Reading the interface between a minibinder and ribonuclease H

A tryptophan on a helix of the target is the most distinctive residue of this site, offering a broad aromatic face among many polar and charged side chains. The target is ribonuclease H, which cleaves the RNA strand of RNA-DNA hybrids, and the binder is a helical protein of 69 residues. No experiment stands behind what follows: structures and binding outcomes alike are computed predictions.

Target sequence: MSESRSMVEIFSDGACSGNPGPGGFGTLLRCGERVRELSGFDPETTNNRMELLGAIAGLEALTRPCRVRLTTDSQYVCKGMTEWIHGWQKKGWKNSKKEDVANRDLWERLLVLVSKHEVSWHWVRGHAGHAENERCDELARQAIADGCSSVV

Starting binder: DRRGMTEAELLREVDRIVDAFERRVARGELERAALDFFANNDASNLVFEYQSRNPRARALYDAFFEALQ

In silico complex, binder last:
């Protein structure tokens, strides 16, 4: 059957010890019975950057165009992609001070990835019993713990 | 983070969050405060959850949403 009928579920969560500070993301991809987990660490970042990178990592892991349901507990990511992005593009990615919109680099990467797939964005409340969101939180926190230990 | 807190404790926590961010806005830090607010998922989610019951929380959330558009 056609691959375009399959939905890939992506769940992501970011975490950061401080703002800025050490941060990590956790990402879970599911297609049918297949599950893949990803994580990453950055020694000096922000929570918003890790939330964006978690979504980016999930979409980057796809090897061909997919129908994607992407779930996050980040209102920043969800509202950015569903509401704010249109104004940012119209204004050339400049805020009222004529400076680049925060995290423009990651927003532009995300836009390229979203153009390759059919992505719907879904928000869930964090720490509310959503198993996949909680797993992504665990992955993010583990990435921070592992990254901080390797620095000693 | 919110596990084990009563609704009364959560409502007081919303007030504390709103107080802190309102002070930053009063210092002229509107956009930076909005970015920091949304970077703190626990704070922004709690404020969003209680905005219908707390007019200051609703006003703050709306102001921060508009600041990032």
């Amino acid at each position: 059957m056609s691959e375009s009928r399959s939905m890939v579920e992506i769940f992501s969560d970011g975490a950061c010890s401080g703002n800025p500070g050490p941060g990590g993301f956790g990402t879970l991809l599911r297609c049918g019975e297949r599950v893949r987990e990803l994580s990453g660490f950055d020694p000096e970042t922000t929570n918003n950057r890790m939330e964006l990178l978690g979504a980016i990592a999930g979409l980057e892991a796809l090897t061909r165009p997919c129908r994607v349901r992407l779930t996050t507990d980040s209102q920043y990511v969800c509202k950015g992609m569903t509401e704010w992005i249109h104004g940012w593009q119209k204004k050339g990615w400049k805020n009222s001070k004529k400076e680049d919109v925060a995290n423009r680099d990651l927003w532009e990467r995300l836009l390229v990835l979203v153009s390759k797939h059919e992505v719907s964005w879904h928000w869930v409340r964090g720490h509310a019993g959503h198993a996949e969101n909680e797993r992504c939180d665990e992955l993010a926190r583990q990435a921070i713990a592992d990254g901080c230990s390797s620095v000693v | 983070d919110r596990r084990g807190m009563t609704e009364a404790e959560l409502l007081r926590e919303v007030d504390r969050i709103v107080d802190a961010f309102e002070r930053r806005v009063a210092r002229g830090e509107l956009e930076r405060a909005a970015l920091d607010f949304f970077a703190n998922n626990d704070a922004s989610n709690l404020v969003f959850e209680y905005q219908s019951r707390n007019p200051r929380a609703r006003a703050l959330y709306d102001a921060f949403f508009e600041a990032l558009q």

The tryptophan is target W84, and binder F38, F65, L68 and Q69 all rest against it. On the binder's second helix, L35, D36 and A39 hydrogen-bond to target N48, N19 and N47, respectively. On its third, N41 reaches target E51 and D73, while E49 forms a salt bridge with target R125. Each mutant is built from and compared with the working design, the best binder so far.

The predicted outcome of L35->A + F38->H is a large loss of binding. In the working design, L35 lies against target Y76 and A102, and F38 against target Q75, Y76 and W84. The mutant cannot be placed reliably on the target, so its contacts are unknown. Both swaps reduce hydrophobic surface, a plausible cause, but their effects cannot be separated. Neither is kept.

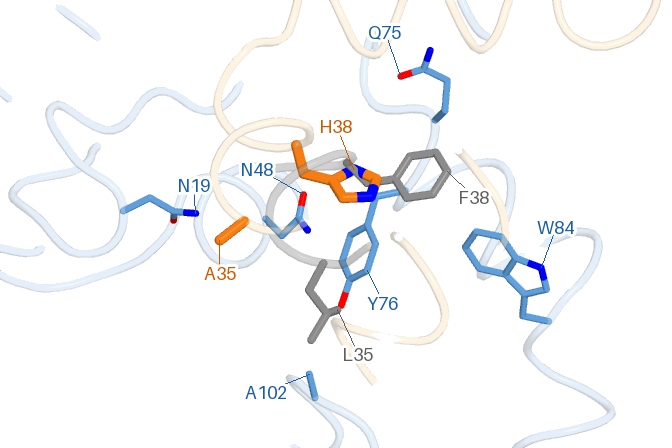
L35->A + F38->H, with old side chains in gray, new ones in orange and target residues, including Y76, W84 and A102, in blue. Here and below, any dashes link polar atoms that lie close in one sampled model; only those that persist from model to model count as bonds in the text.

Modelled binding after N45->R remains comparable. This third-helix position gives up a hydrogen bond to target Q75, keeps touching W123 and now also lies along R125. The added packing may be offset by the lost bond and by two positive charges sitting close together. The working design stays as it is.

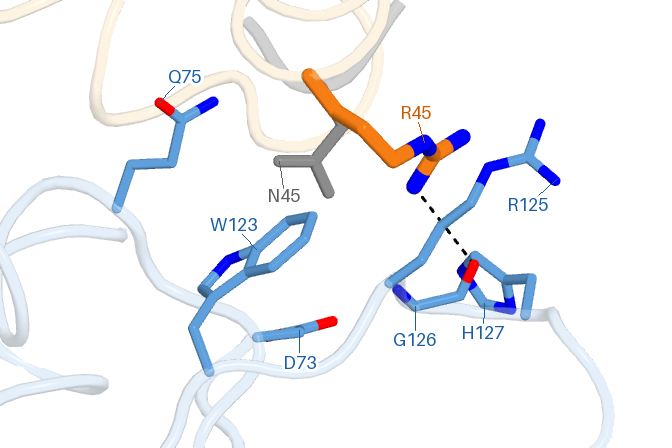
N45->R near target Q75, W123 and R125.

The pair R2->Y + E31->D is predicted to make the binder bind worse. Beforehand, R2 sits in a loop near the like charge of target R125, and E31, on the second helix, hydrogen-bonds to target N95. A shorter aspartate might miss that partner, but there is no dependable model of the mutant complex, and either swap could be responsible. Both are dropped.

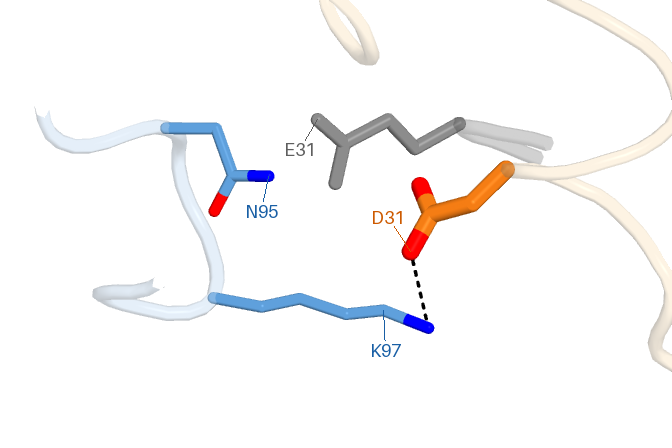
E31->D beside target N95 and K97.

Compared with the working design, the binder carrying N41->H + N45->I shows a loss of computed affinity. The two asparagines supply hydrogen bonds, N41 to target E51 and D73, and N45 to target Q75. Histidine is bulkier and the isoleucine side chain cannot hydrogen-bond, so either might suit this polar surface poorly. The mutant's placement is too uncertain to tell, and it is set aside.

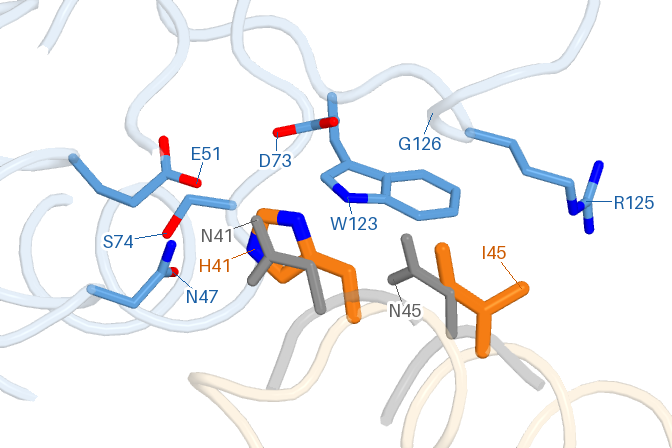
N41->H + N45->I with target E51, D73, W123 and R125.

The binder with A39->Y is expected to bind far less avidly than the working design. A39 sits close enough to target N47 to hydrogen-bond through its own backbone. No trustworthy structure emerges for the mutant, but a large ring probably lacks room where the chains approach so closely. The swap is discarded.

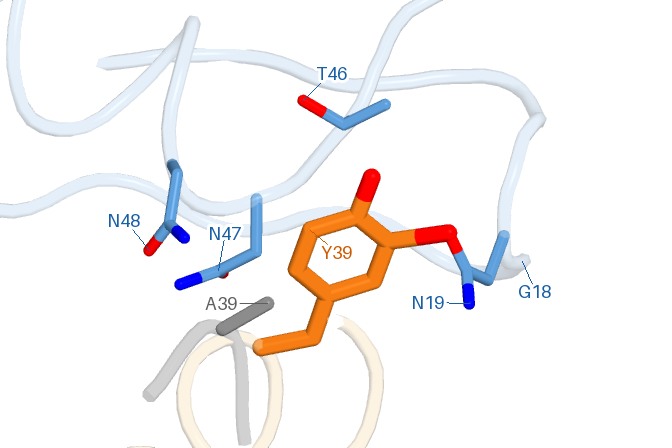
A39->Y beside target N19, T46, N47 and N48.

The computed outcome of L35->R is a large loss of binding. Leucine offers a nonpolar side chain to target Y76 and A102, whereas arginine brings a long, charged one that is costly to shield from water. That mismatch is an inference, since the new contacts cannot be modelled with confidence. L35 stays.

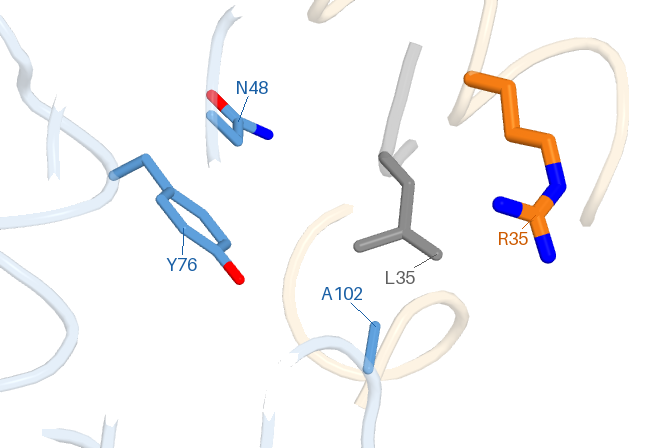
L35->R with target N48, Y76 and A102.

Predicted binding after A39->D + N45->R improves greatly. D39 keeps the backbone hydrogen bond to target N47, nestles against N19 and N48, and adds hydrogen bonds to the backbone of N47 and N48 and to the N48 side chain. A short carboxylate is well suited to accepting bonds from such amide groups. R45 trades target Q75 and W123 for contact with the like-charged R125. Elsewhere, binder F65 gains a backbone hydrogen bond to target W84, and binder L35 loses its own to target N48.

Because N45->R alone changes little, the aspartate probably supplies the gain, although the two may cooperate. Both swaps enter the working design.

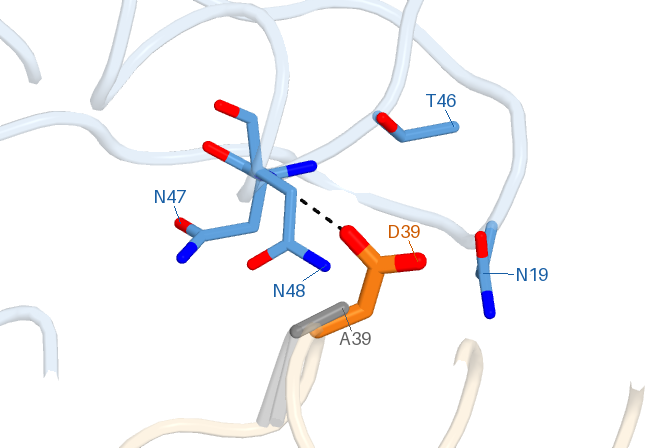
A39->D among target N19, T46, N47 and N48.

Against this new working design, the binder carrying D39->E + Y61->F shows a large loss of predicted affinity. Glutamate retains most of the aspartate's contacts and adds a hydrogen bond to target T46, but its own backbone no longer bonds to target N47, and binder D36 loses its bond to target N19. On the fourth helix, removing the Y61 hydroxyl removes a hydrogen bond to target Q75, leaving the ring against Q75 and K79. The lost bonds may matter, but they do not readily explain so large a drop or show which swap causes it. Neither is carried forward.

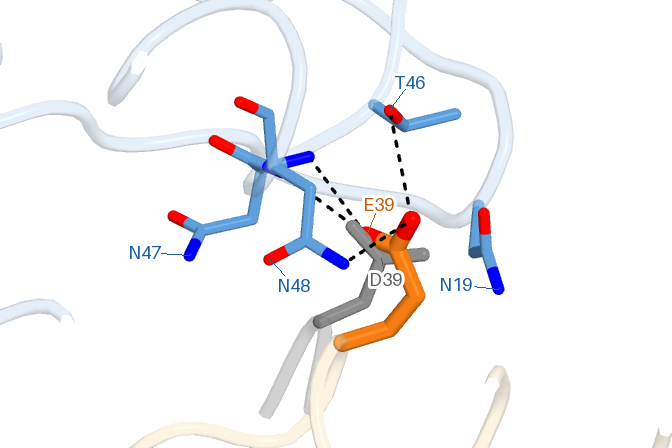
D39->E with target N19, T46, N47 and N48.

The binder with R2->V is expected to bind about as avidly as the working design. At this stage neither arginine nor valine makes a lasting contact with the target from this loop, which likely explains the indifference. R2 is retained.

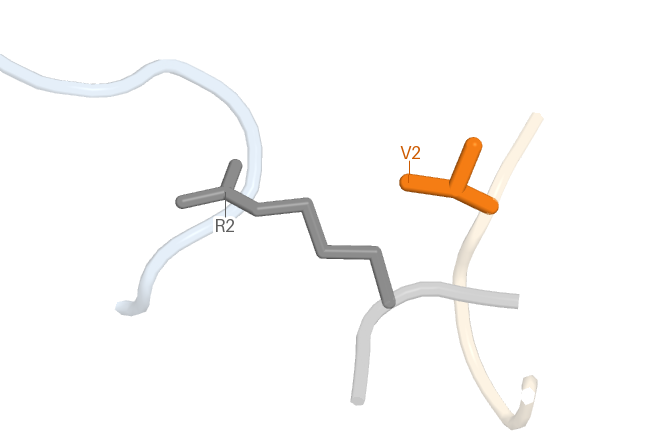
R2->V, with the old binder laid onto the new pose and no target residue near enough to draw.

The modelled outcome of N41->K is a gain in binding. Asparagine here hydrogen-bonds to target N47, E51 and D73. Lysine instead forms salt bridges with target D13, E51 and D73, lies along the latter two, and donates a hydrogen bond to the backbone of target G14. Clustered carboxylates make a natural home for a cation, so charge complementarity is the likely reason. K41 joins the working design.

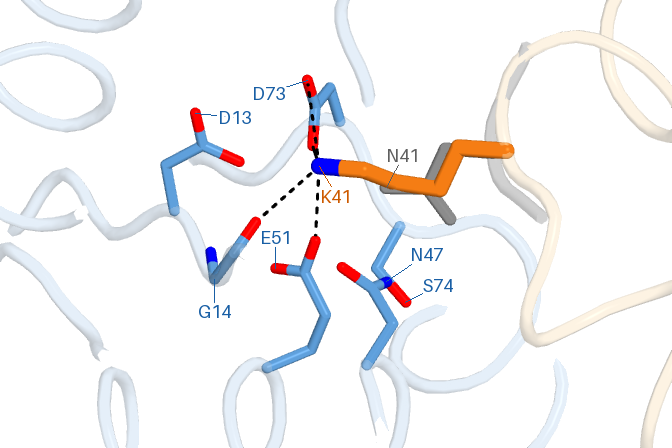
N41->K with target D13, G14, E51 and D73.

Computed binding after F38->W remains comparable. The larger ring meets the same target residues, Q75, Y76 and W84, while binder D39 loses its packing against target N19. This patch seems to accept either aromatic side chain without rewarding the extra size. F38 stays.

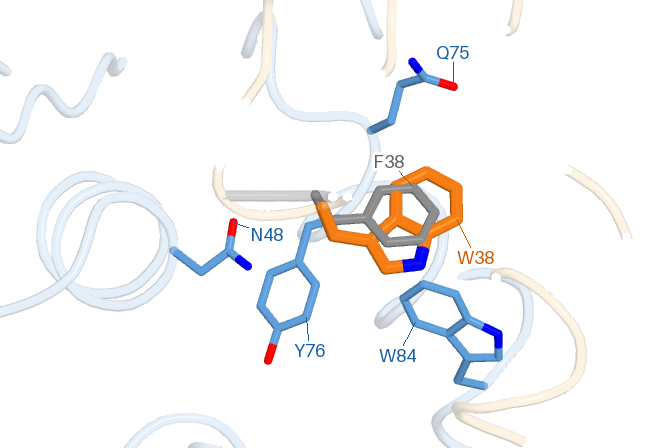
F38->W beside target Q75, Y76 and W84.

The swap F65->E is predicted to make the binder bind better. On the fourth helix, F65 rests against target K79, E83 and W84, with a backbone hydrogen bond to W84. Glutamate still touches K79 and W84, but now forms a salt bridge with the lysine and hydrogen-bonds to the tryptophan through its side chain. These polar partners apparently outweigh the nearby negative charge of target E83.

Shifts elsewhere may contribute too. Binder Y61 gains packing against target K79, and binder L68 against target Y76, while binder E31 loses packing against target N95 and binder S44 loses a backbone hydrogen bond to target Q75. E65 is carried forward.

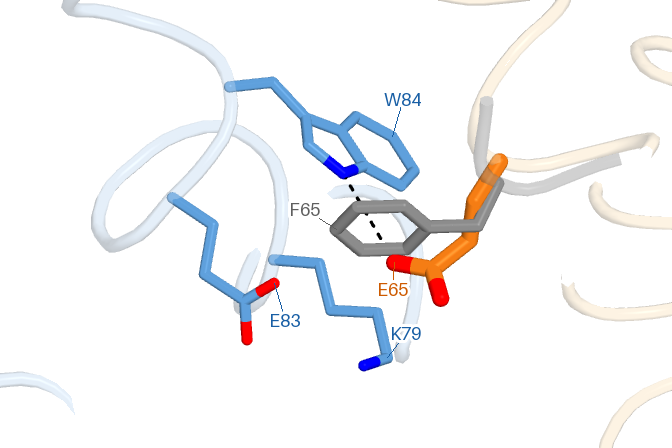
F65->E with target K79, E83 and W84.

Compared with the working design, the binder carrying E31->Q shows no real change in predicted affinity. E31 hydrogen-bonds to target N95 and S96 and leans on K97, but also lies near the negative E99. Glutamine only grazes this target loop. Relief of repulsion may balance the lost bonds, or these contacts may simply be worth little. E31 is kept.

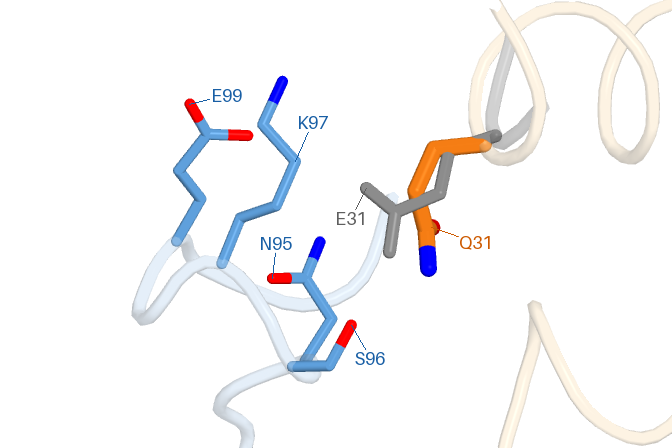
E31->Q near target N95, S96, K97 and E99.

The binder with L35->K + R45->K is expected to bind far less avidly than the working design. Before the swaps, L35 touches target A102 and R45 touches target R125; afterwards, no reliable arrangement of the complex is found. The result with L35->R casts suspicion on a positive charge at position 35, but neither lysine is tested alone. Both are dropped.

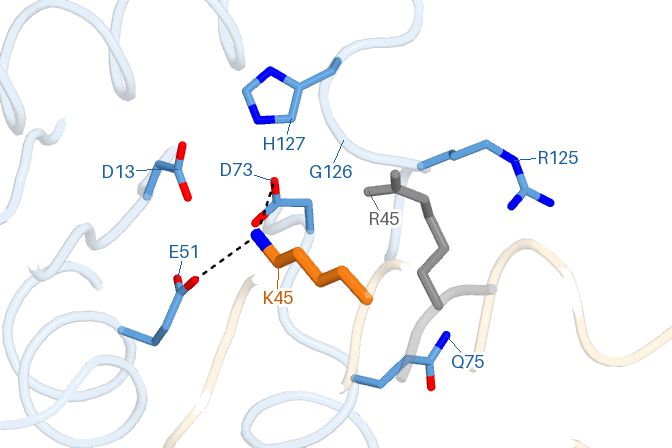
R45->K with target residues including D73, Q75 and R125.

The predicted outcome of E31->L is no real change in binding. Leucine gives up the hydrogen bonds to target N95 and S96 and merely brushes N95. Since glutamine behaves similarly, binder position 31 seems to add little net strength in this design. The working design is unchanged.

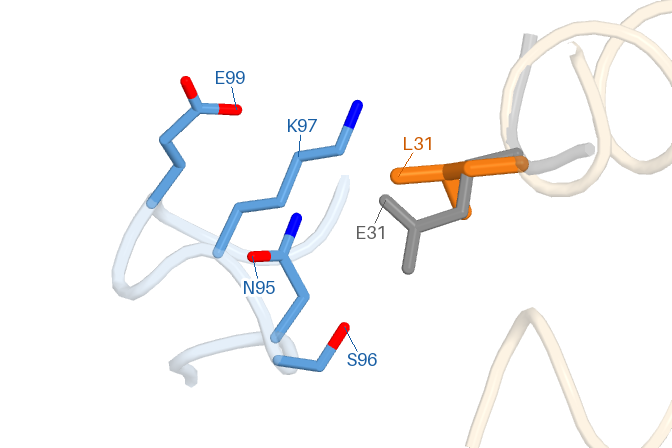
E31->L near target N95, S96, K97 and E99.

Modelled binding after D39->Y deteriorates sharply. The swap removes the carboxylate that bonds to target N47 and N48, and the mutant has no credible bound structure. Tyrosine also fares badly when it replaces alanine here, so crowding probably adds to the cost of the lost bonds. D39 stays.

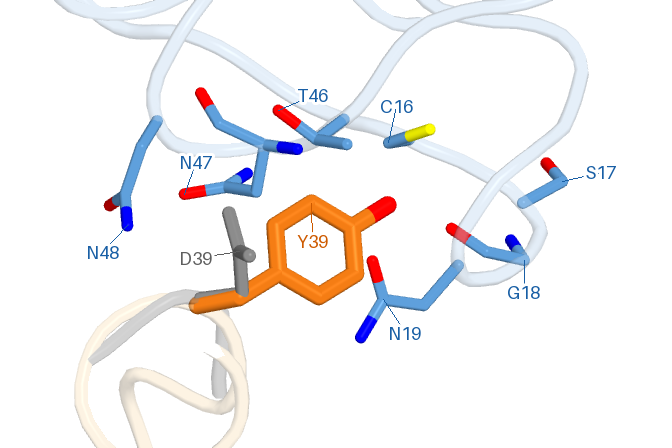
D39->Y, with the mutant laid onto the earlier design's pose, beside target N19, T46, N47 and N48.

The best design overall carries A39->D + N41->K + N45->R + F65->E. It is predicted to bind far better than the starting binder, and its interface is modelled with confidence.

Final binder: DRRGMTEAELLREVDRIVDAFERRVARGELERAALDFFDNKDASRLVFEYQSRNPRARALYDAFEEALQ

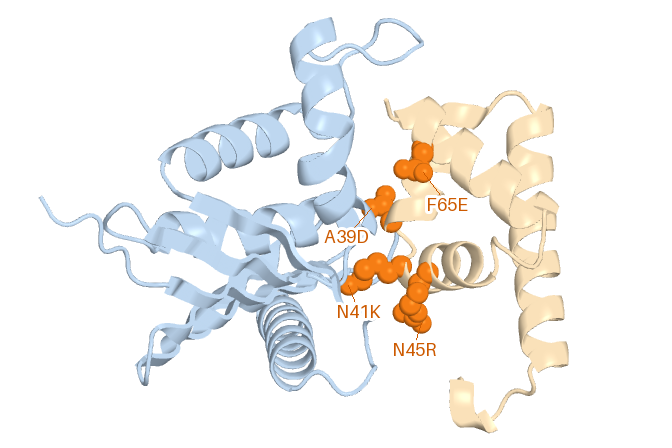
The whole final complex, with the target in pale blue, the binder in pale orange and the side chains that differ from the start as orange spheres.

For this target, the predictions favor charged side chains matched to specific partners: a short acid at binder position 39 for the amide groups of target N47 and N48, a lysine at 41 for target D13, E51 and D73, and a glutamate at 65 for target K79 and W84. Alongside these, they favor keeping leucine at binder position 35 against target A102 and a large aromatic, phenylalanine or tryptophan, at 38 against target Y76 and W84. Binder D36, F48, E49, Y61, L68 and Q69 also line the modelled interface, though none is tested alone.

Binder positions 2, 31 and 45 tolerate the single swaps tried, although each also appears in a double mutant with weaker predicted binding. The predictions argue most clearly against a bulky ring at 39 and arginine at 35. With less certainty, because the evidence comes from paired swaps, they also discourage alanine or lysine at 35, histidine at 38 or 41, and lengthening D39 while removing the hydroxyl of Y61.